The target was a barstar family protein from Oleidesulfovibrio.

Target sequence: MKDRQLLLFTDSSVHFCSKQSDIRDRYAESKVMETSFANVKSKLDLMIEIEKVMQFPDYFGRNWDALEECMQDMKWLPAKHYILIIHDAEDCWKNIPEVVYTLIEIWVDSALYWRKRETAFHLVFTV

Starting minibinder sequence: SIEDKIAEVNDKIEATRYKLADVADKIFSGKGDIEENIEKYSELSEKFEELLRERKELIKQLQ

Computed backbone of the complex, before any changes:
């Protein structure tokens, strides 16, 4: 059976992991960004939370196009690979699912961009 | 035609989105085997990413 651990060059960039998993040990050599969506109740809240955890520059416009541009830039936070861990996303999934789905699609587009540059770009939701 | 292929890929993308949403709902709600559903989400996500890549390549051919 193939090991489905989050490998640096896996074909999947969006994942779920249990909270008991030791996620940090699986992502050696990666910049680990970690936050909680417990207080994210809107698209704007999500944009502000992502801006903070990924350290986006002041010119970030807090819209979907700007999000994708910043995710494909990241020169203010250079790293070999990137992992974003999001805790407590259940209420977002229930209450603003369209916002979560849009984030996921933008993340996948950004991960495809980074894959061409041999950089892994993983998004992990804990449950 | 390229337009027809894009429409076919868009249909597959939409179908995969519904499956991804269904599996994620099971994961968050604790329905079924959580490890099985986490694995299923990973498999569907691989397919979703392949479809998005395919669509991007087809759109380039319209240029």
């Amino acid at each position: 059976m193939k090991d489905r651990q989050l490998l640096l060059f896996t074909d999947s960039s969006v994942h779920f992991c249990s909270k008991q998993s030791d996620i940090r040990d699986r992502y050696a050599e990666s910049k680990v960004m970690e936050t909680s969506f417990a207080n994210v109740k809107s698209k704007l809240d999500l944009m502000i939370e992502i801006e903070k955890v990924m350290q986006f520059p002041d010119y970030f416009g807090r819209n979907w196009d700007a999000l994708e541009e910043c995710m494909q830039d990241m020169k203010w936070l250079p790293a070999k690979h990137y992992i974003l861990i999001i805790h407590d996303a259940e209420d977002c999934w229930k209450n603003i699912p369209e916002v979560v789905y849009t984030l996921i699609e933008i993340w996948v587009d950004s991960a495809l961009y980074w894959r061409k540059r041999e950089t892994a770009f993983h998004l992990v939701f804990t449950v | 035609s390229i337009e027809d292929k894009i429409a076919e890929v868009n249909d597959k993308i939409e179908a995969t989105r519904y499956k991804l949403a269904d599996v994620a709902d099971k994961i968050f709600s604790g329905k079924g085997d959580i490890e099985e559903n986490i694995e299923k989400y990973s498999e569907l996500s691989e397919k979703f990413e392949e479809l998005l890549r395919e669509r991007k390549e087809l759109i380039k051919q319209l240029q």

All structures and binding effects described here were predicted by computation, and none was measured in an experiment.

## Ile27 and Phe48

With tryptophan in place of the binder's Ile27 and lysine in place of its Phe48, the variant was predicted to grip the target far more loosely than the template, the best design to date. Ile27 had rested on the target's Phe16 and Val127, and Phe48 on its Glu105 and Val108. No reliable bound arrangement emerged, so crowding by tryptophan and the loss of an aromatic ring remained only possible causes.

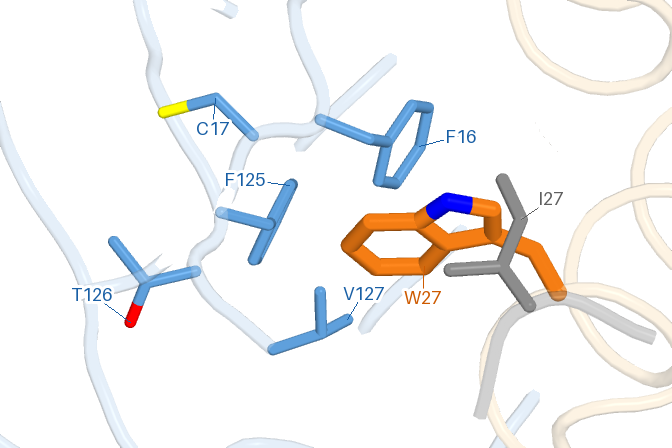
Tryptophan in place of Ile27 near the target's Phe16 and Val127, with the old side chain gray, the new one orange and target residues blue. Only one of the repeated predictions is pictured each time, with dashes for its possible hydrogen bonds; the description keeps to bonds found in a majority of the models.

## Tyr41 and Glu49

In this model, leucine in place of Tyr41 and lysine in place of Glu49 left the binder worse at binding. It docked differently, with position 41 moving from the target's Phe16 to its Trp93. Glu49 had hydrogen-bonded to the side chain and backbone of the target's Ser13, whereas lysine reached the target's Thr102 and Glu105. Its salt bridge to the latter apparently did not compensate.

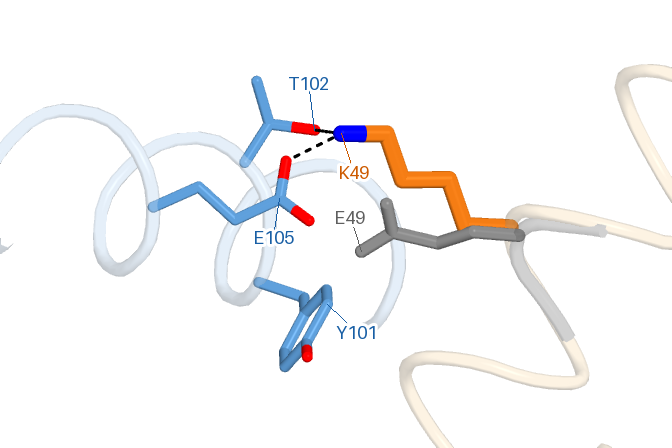
Lysine in place of Glu49 with the target's Tyr101, Thr102 and Glu105, the old binder laid onto the new pose.

## Phe28 and Glu49

In silico, leucine in place of Phe28 and lysine in place of Glu49 lowered affinity sharply. Phe28, on the binder's first helix, had covered the target's Phe16, Ala89, Glu90, Trp93 and Val127. The variant could not be placed with confidence, leaving it unclear whether the smaller side chain or the reversed charge mattered more.

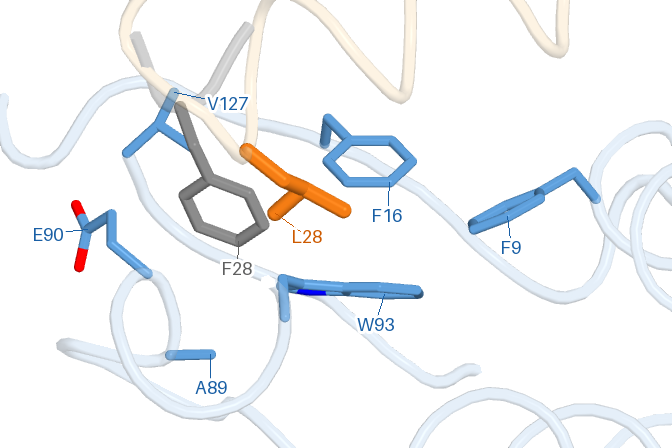
Leucine in place of Phe28 near the target's Phe16, Ala89, Glu90, Trp93 and Val127.

## Asp25 and Phe48

With valine in place of Asp25 and leucine in place of Phe48, predicted affinity was greatly diminished. Position 25 had no consistent contact in either form. Leucine only grazed the target's Ile104 and gave up the ring's contacts with the target's Glu105 and Val108, making lost reach the likelier explanation.

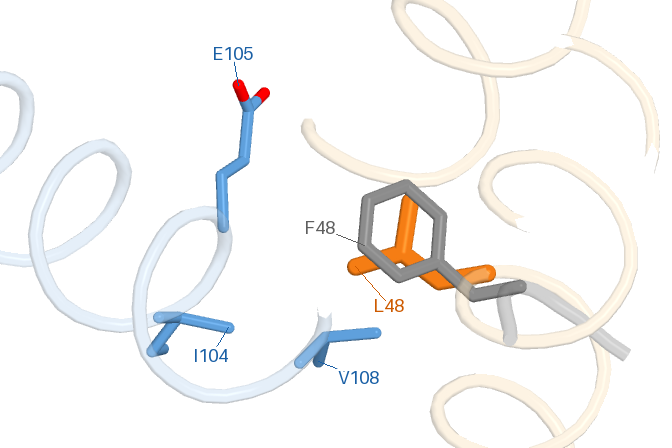
Leucine in place of Phe48 beside the target's Ile104, Glu105 and Val108.

## Phe28 and Gln61

The prediction was that tryptophan in place of Phe28 and methionine in place of Gln61 strengthened binding. Tryptophan kept all of the phenylalanine's partners, and the binder's Ile34 gained the target's Val127. Position 61 stayed clear of the target, so the broader ring was the more plausible contributor. Both substitutions entered the template.

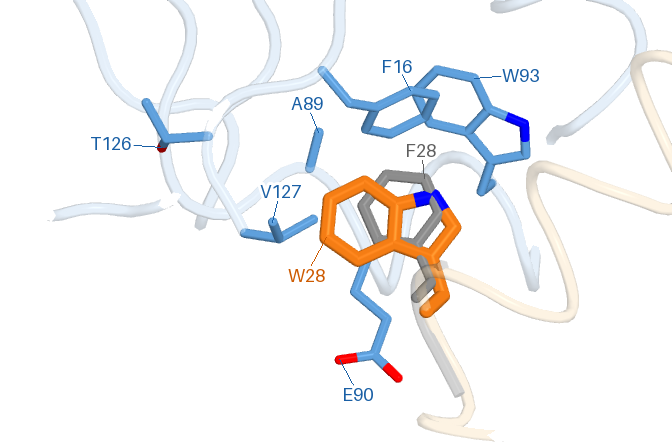
Tryptophan in place of Phe28 among the target's Phe16, Ala89, Glu90, Trp93 and Val127.

## Trp28 and Glu49

Given methionine in place of Trp28 and proline in place of Glu49, the binder was expected to bind less strongly. Methionine met the same target residues as tryptophan. Proline lost the hydrogen bonds to the target's Ser13 and may have strained the binder's second helix, where Leu52 came away from the target's Val108. New hydrogen bonds to the target's Tyr101 and Thr10 seemed insufficient to offset this.

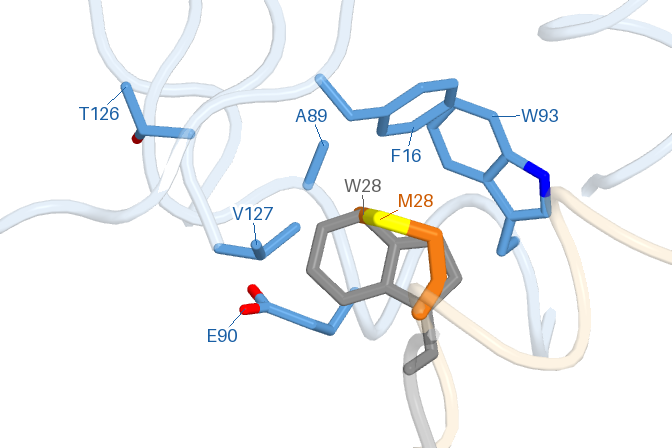
Methionine in place of Trp28 among the target's Phe16, Ala89, Glu90, Trp93 and Val127.

## Ile38 and Glu46

Once leucine stood in place of Ile38 and lysine in place of Glu46, the modelled grip was much looser. Leucine still touched the target's Phe16, and lysine removed a like-charge pairing with the target's Asp11. The binder's Ile34 lost the target's Val127, but the contacts did not explain so large a drop.

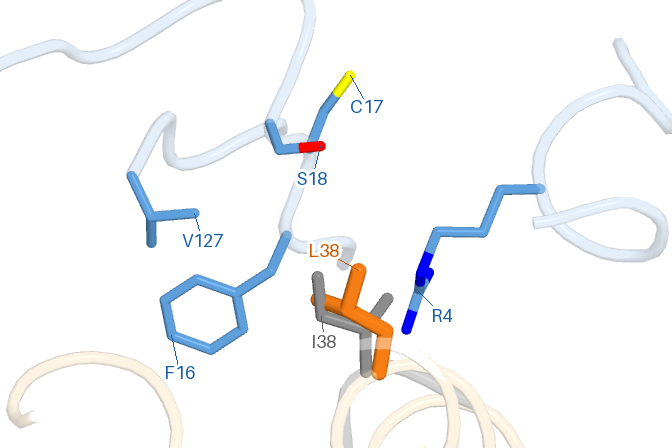
Leucine in place of Ile38 near the target's Phe16, Cys17 and Val127.

## Trp28 and Arg53

In this model, leucine in place of Trp28 and lysine in place of Arg53 left binding no better or worse, and neither was kept. Leucine retained the target's Phe16, Glu90 and Trp93 but lost its Ala89 and Val127. Lysine stayed on the target's Leu112 without the arginine's close approach to the target's Arg115, so eased repulsion may have balanced the reduced packing.

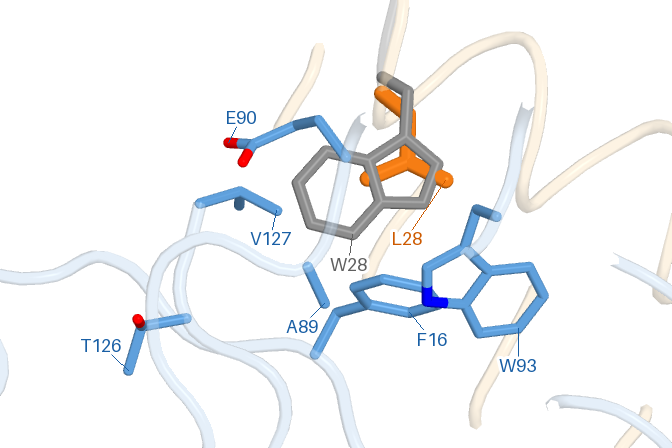
Leucine in place of Trp28 near the target's Phe16, Glu90 and Trp93.

## Glu35 and Tyr41

In silico, asparagine in place of Glu35 and histidine in place of Tyr41 lowered affinity. Position 35 gave up only a glancing contact with the target's Ser18. Histidine remained on the target's Phe16, but its smaller, more polar ring probably suited that surface less well. The loss came despite a new salt bridge from the binder's Arg55 to the target's Glu105.

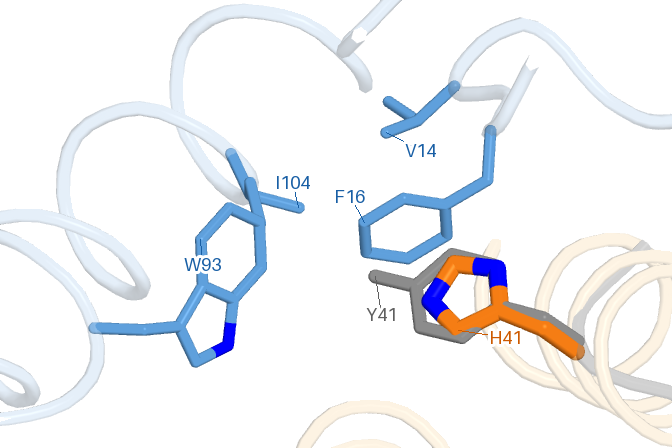
Histidine in place of Tyr41 near the target's Val14, Phe16, Trp93 and Ile104.

## Ile27 and Tyr41

With leucine in place of Ile27 and histidine in place of Tyr41, computed affinity fell far below the template's. Both still met the target's Phe16, but leucine lost the target's Val127. The steeper drop than in the previous histidine variant suggested that side-chain shape at position 27 mattered too.

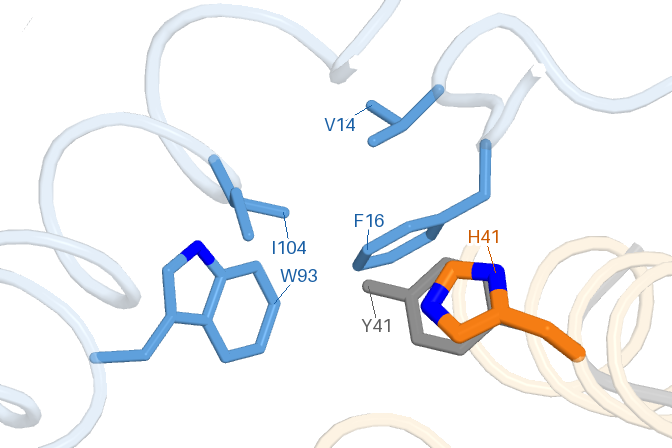
Histidine in place of Tyr41, in the variant carrying Leu27, near the target's Val14, Phe16 and Trp93.

## Ile34 and Tyr41

Tyrosine in place of Ile34 and serine in place of Tyr41 were predicted to weaken binding greatly. The new tyrosine kept the target's Val127 and added a hydrogen bond to the backbone of its Ser18. Serine still touched the target's Phe16 but could bury little of it, which may have outweighed that gain.

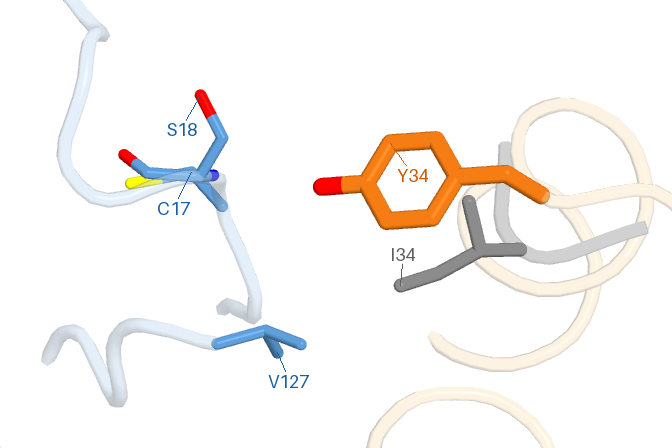
Tyrosine in place of Ile34 beside the target's Cys17, Ser18 and Val127.

## Ser45 and Arg53

Given methionine in place of Ser45 and leucine in place of Arg53, the binder was expected to bind more strongly. Serine had only brushed the target's Ser12 and Val14, whereas the longer methionine settled against both. Leucine kept the target's Leu112 and removed a positive charge near its Arg115. The binder's Phe48 and Leu52 also gained packing, on the target's Val108 and Leu112 respectively. Either substitution could have helped, and both joined the template.

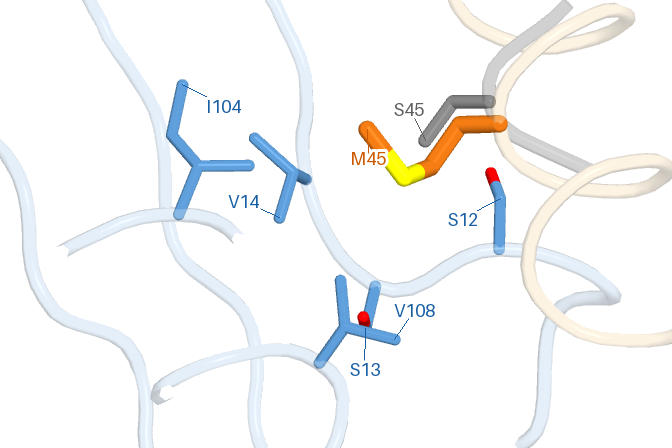
Methionine in place of Ser45 near the target's Ser12, Val14 and Val108.

## Tyr41 and Glu49 revisited

Once lysine stood in place of Tyr41 and methionine in place of Glu49, the predicted grip was far looser. Tyr41 had covered the target's Val14 and Phe16, an unfavorable setting for a charge, and methionine could not reproduce the glutamate's hydrogen bonds to the target's Ser13. With no dependable docking, neither explanation could be checked.

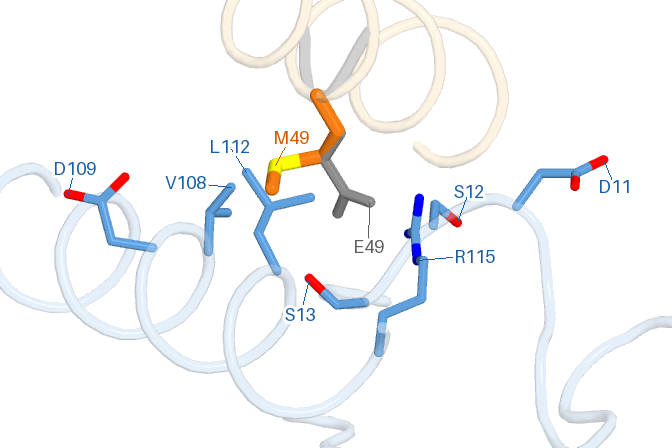
Methionine in place of Glu49 near the target's Ser12, Ser13 and Val108, the variant laid onto the earlier design's pose.

## Ser42 and Leu53

In this model, leucine in place of Ser42 and alanine in place of Leu53 left the binder worse at binding. Serine had skimmed the target's Ser12 and His15, while leucine gained a backbone hydrogen bond to the former and leaned on the latter. Alanine still reached the target's Leu112. However, the binder's Tyr41 and Phe48 lost the target's Val14 and Val108 respectively, suggesting a poorer seat for the second helix.

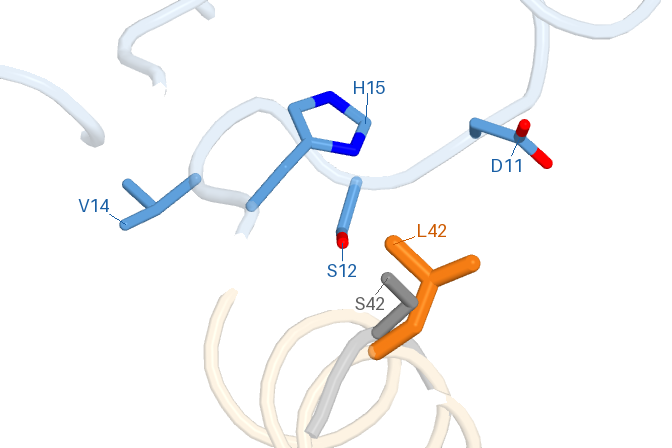
Leucine in place of Ser42 beside the target's Ser12 and His15.

## Ala24 and Glu49

In silico, tryptophan in place of Ala24 and aspartate in place of Glu49 lowered affinity severely. Tryptophan reached beyond the target's Phe16 and Trp93 to its Val100, Ile104 and Phe125. The shorter aspartate kept the bond to the backbone of the target's Ser13 but not to its side chain. The binder's Phe48 and Leu52 lost packing, so the bulky ring may have wedged the surfaces apart.

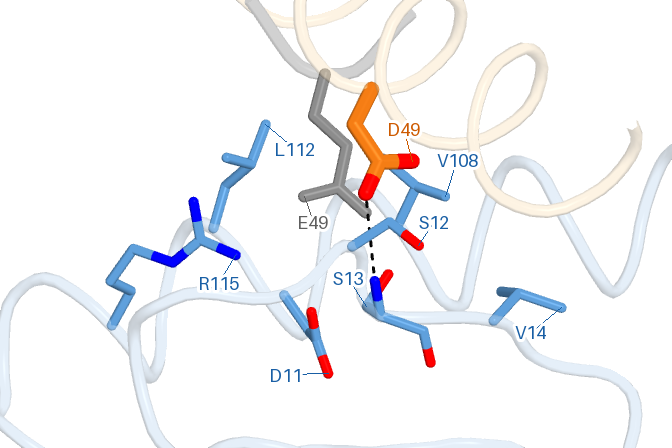
Aspartate in place of Glu49 near the target's Ser12, Ser13 and Val108.

## Glu35 and Glu49

With glycine in place of both Glu35 and Glu49, predicted affinity was about unchanged, and the template stood. A faint contact with the target's Ser18 and the hydrogen bonds to its Ser13 disappeared. Meanwhile the binder's Met45 reached the target's Ile104, and the binder's Lys56 formed a salt bridge with the target's Asp109. These gains may have compensated, and the Ser13 bonds appeared dispensable here.

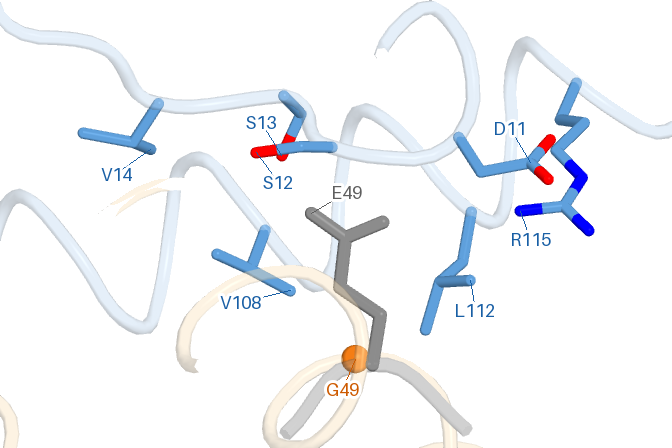
Glycine in place of Glu49 near the target's Ser13, Val108 and Leu112.

## Ile27 and Glu46

The prediction was that valine in place of Ile27 and arginine in place of Glu46 left binding much the same, and neither was carried forward. Valine, branched like isoleucine, held both Phe16 and Val127 on the target. Arginine traded a like-charge approach to the target's Asp11 for contact with its Ser12, which the binder's Glu49 in turn lost.

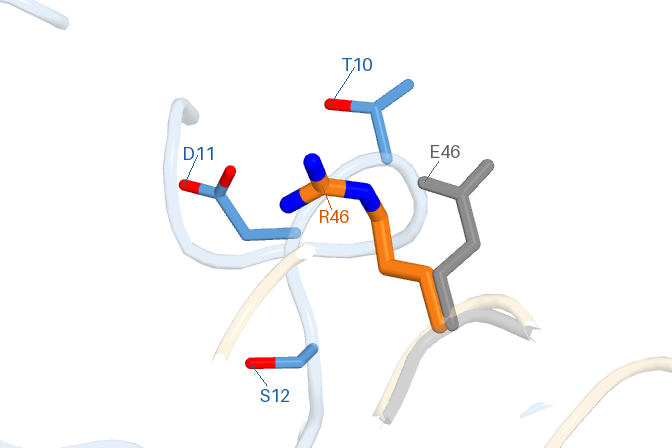
Arginine in place of Glu46 beside the target's Thr10, Asp11 and Ser12.

## Arg17 and Ile27

Given glutamate in place of Arg17 and threonine in place of Ile27, the binder was expected to bind far less strongly. Glutamate met the target's Tyr101 but lost the arginine's salt bridge to its Glu105. The polar threonine kept the target's Val127 and let go of its Phe16. The binder shifted, plausibly because both anchors on its first helix had weakened.

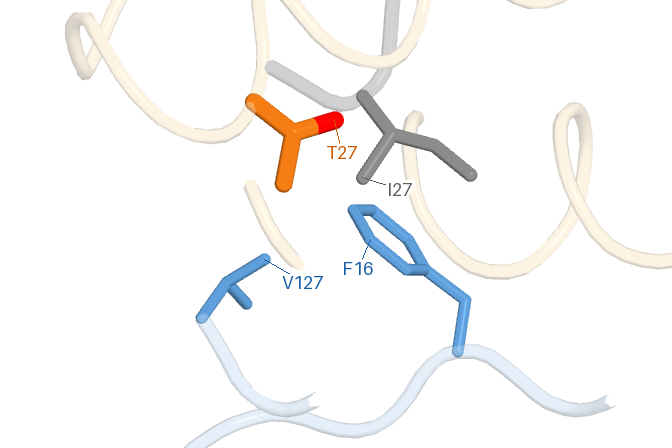
Threonine in place of Ile27 near the target's Phe16 and Val127.

## Ala21 and Lys56

Once valine stood in place of Ala21 and glutamate in place of Lys56, the modelled grip was tighter than the template's. Alanine had hardly reached the target's Tyr101, whereas valine nestled against its Trp93 and Tyr101. Lys56 had lacked a stable partner, but glutamate formed a salt bridge with the target's Lys116. The binder's Arg17 and Asp25 gained hydrogen bonds to the target's Tyr101 and Trp93 respectively. Both substitutions were kept, although their separate shares were unknown.

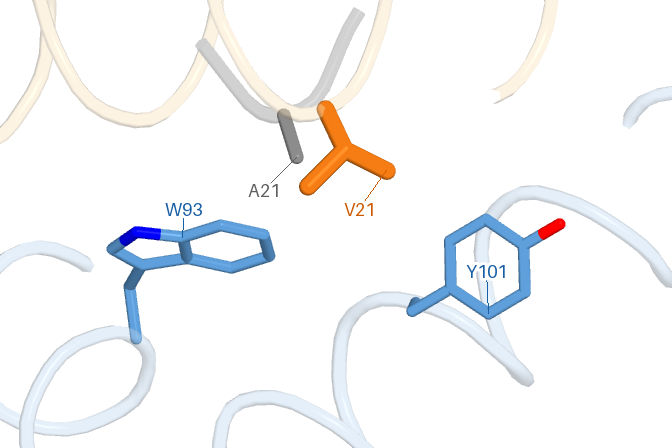
Valine in place of Ala21 beside the target's Trp93 and Tyr101.

## The resulting design

The best design carried Val21, Trp28, Met45, Leu53, Glu56 and Met61. It was predicted to bind far better than the starting binder, with a confidently modelled interface.

Final sequence: SIEDKIAEVNDKIEATRYKLVDVADKIWSGKGDIEENIEKYSELMEKFEELLLEREELIKMLQ

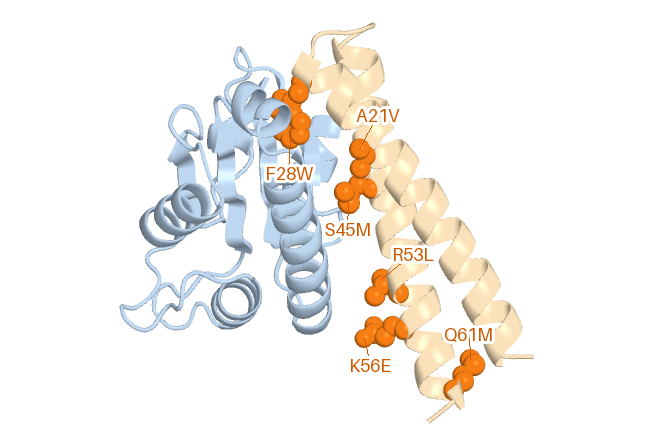
The whole final complex, with the target pale blue, the binder pale orange and side chains differing from the start as orange spheres.

The predictions favored nonpolar cover over the target's Phe16, Trp93 and Val127. On the binder, that meant valine at 21, a small residue at 24, isoleucine or valine at 27, isoleucines at 34 and 38, and tyrosine at 41. Tryptophan served at 28, though leucine was tolerated in one pairing. Along the target's Val14, Val108 and Leu112, the favored binder residues were Met45, Phe48, Leu52 and Leu53.

Around that core, the predictions favored the binder's Arg17 opposite the target's Glu105, and its Glu56 opposite the target's Lys116. The binder's Glu49 suited the target's Ser13, although glycine could stand in for it. Variants fared worse when they replaced the binder's Tyr41 or Phe48, put tryptophan at 24, put tryptophan, leucine or threonine at 27, or put lysine or proline at 49. Because every substitution came paired with another, these preferences remained inferences.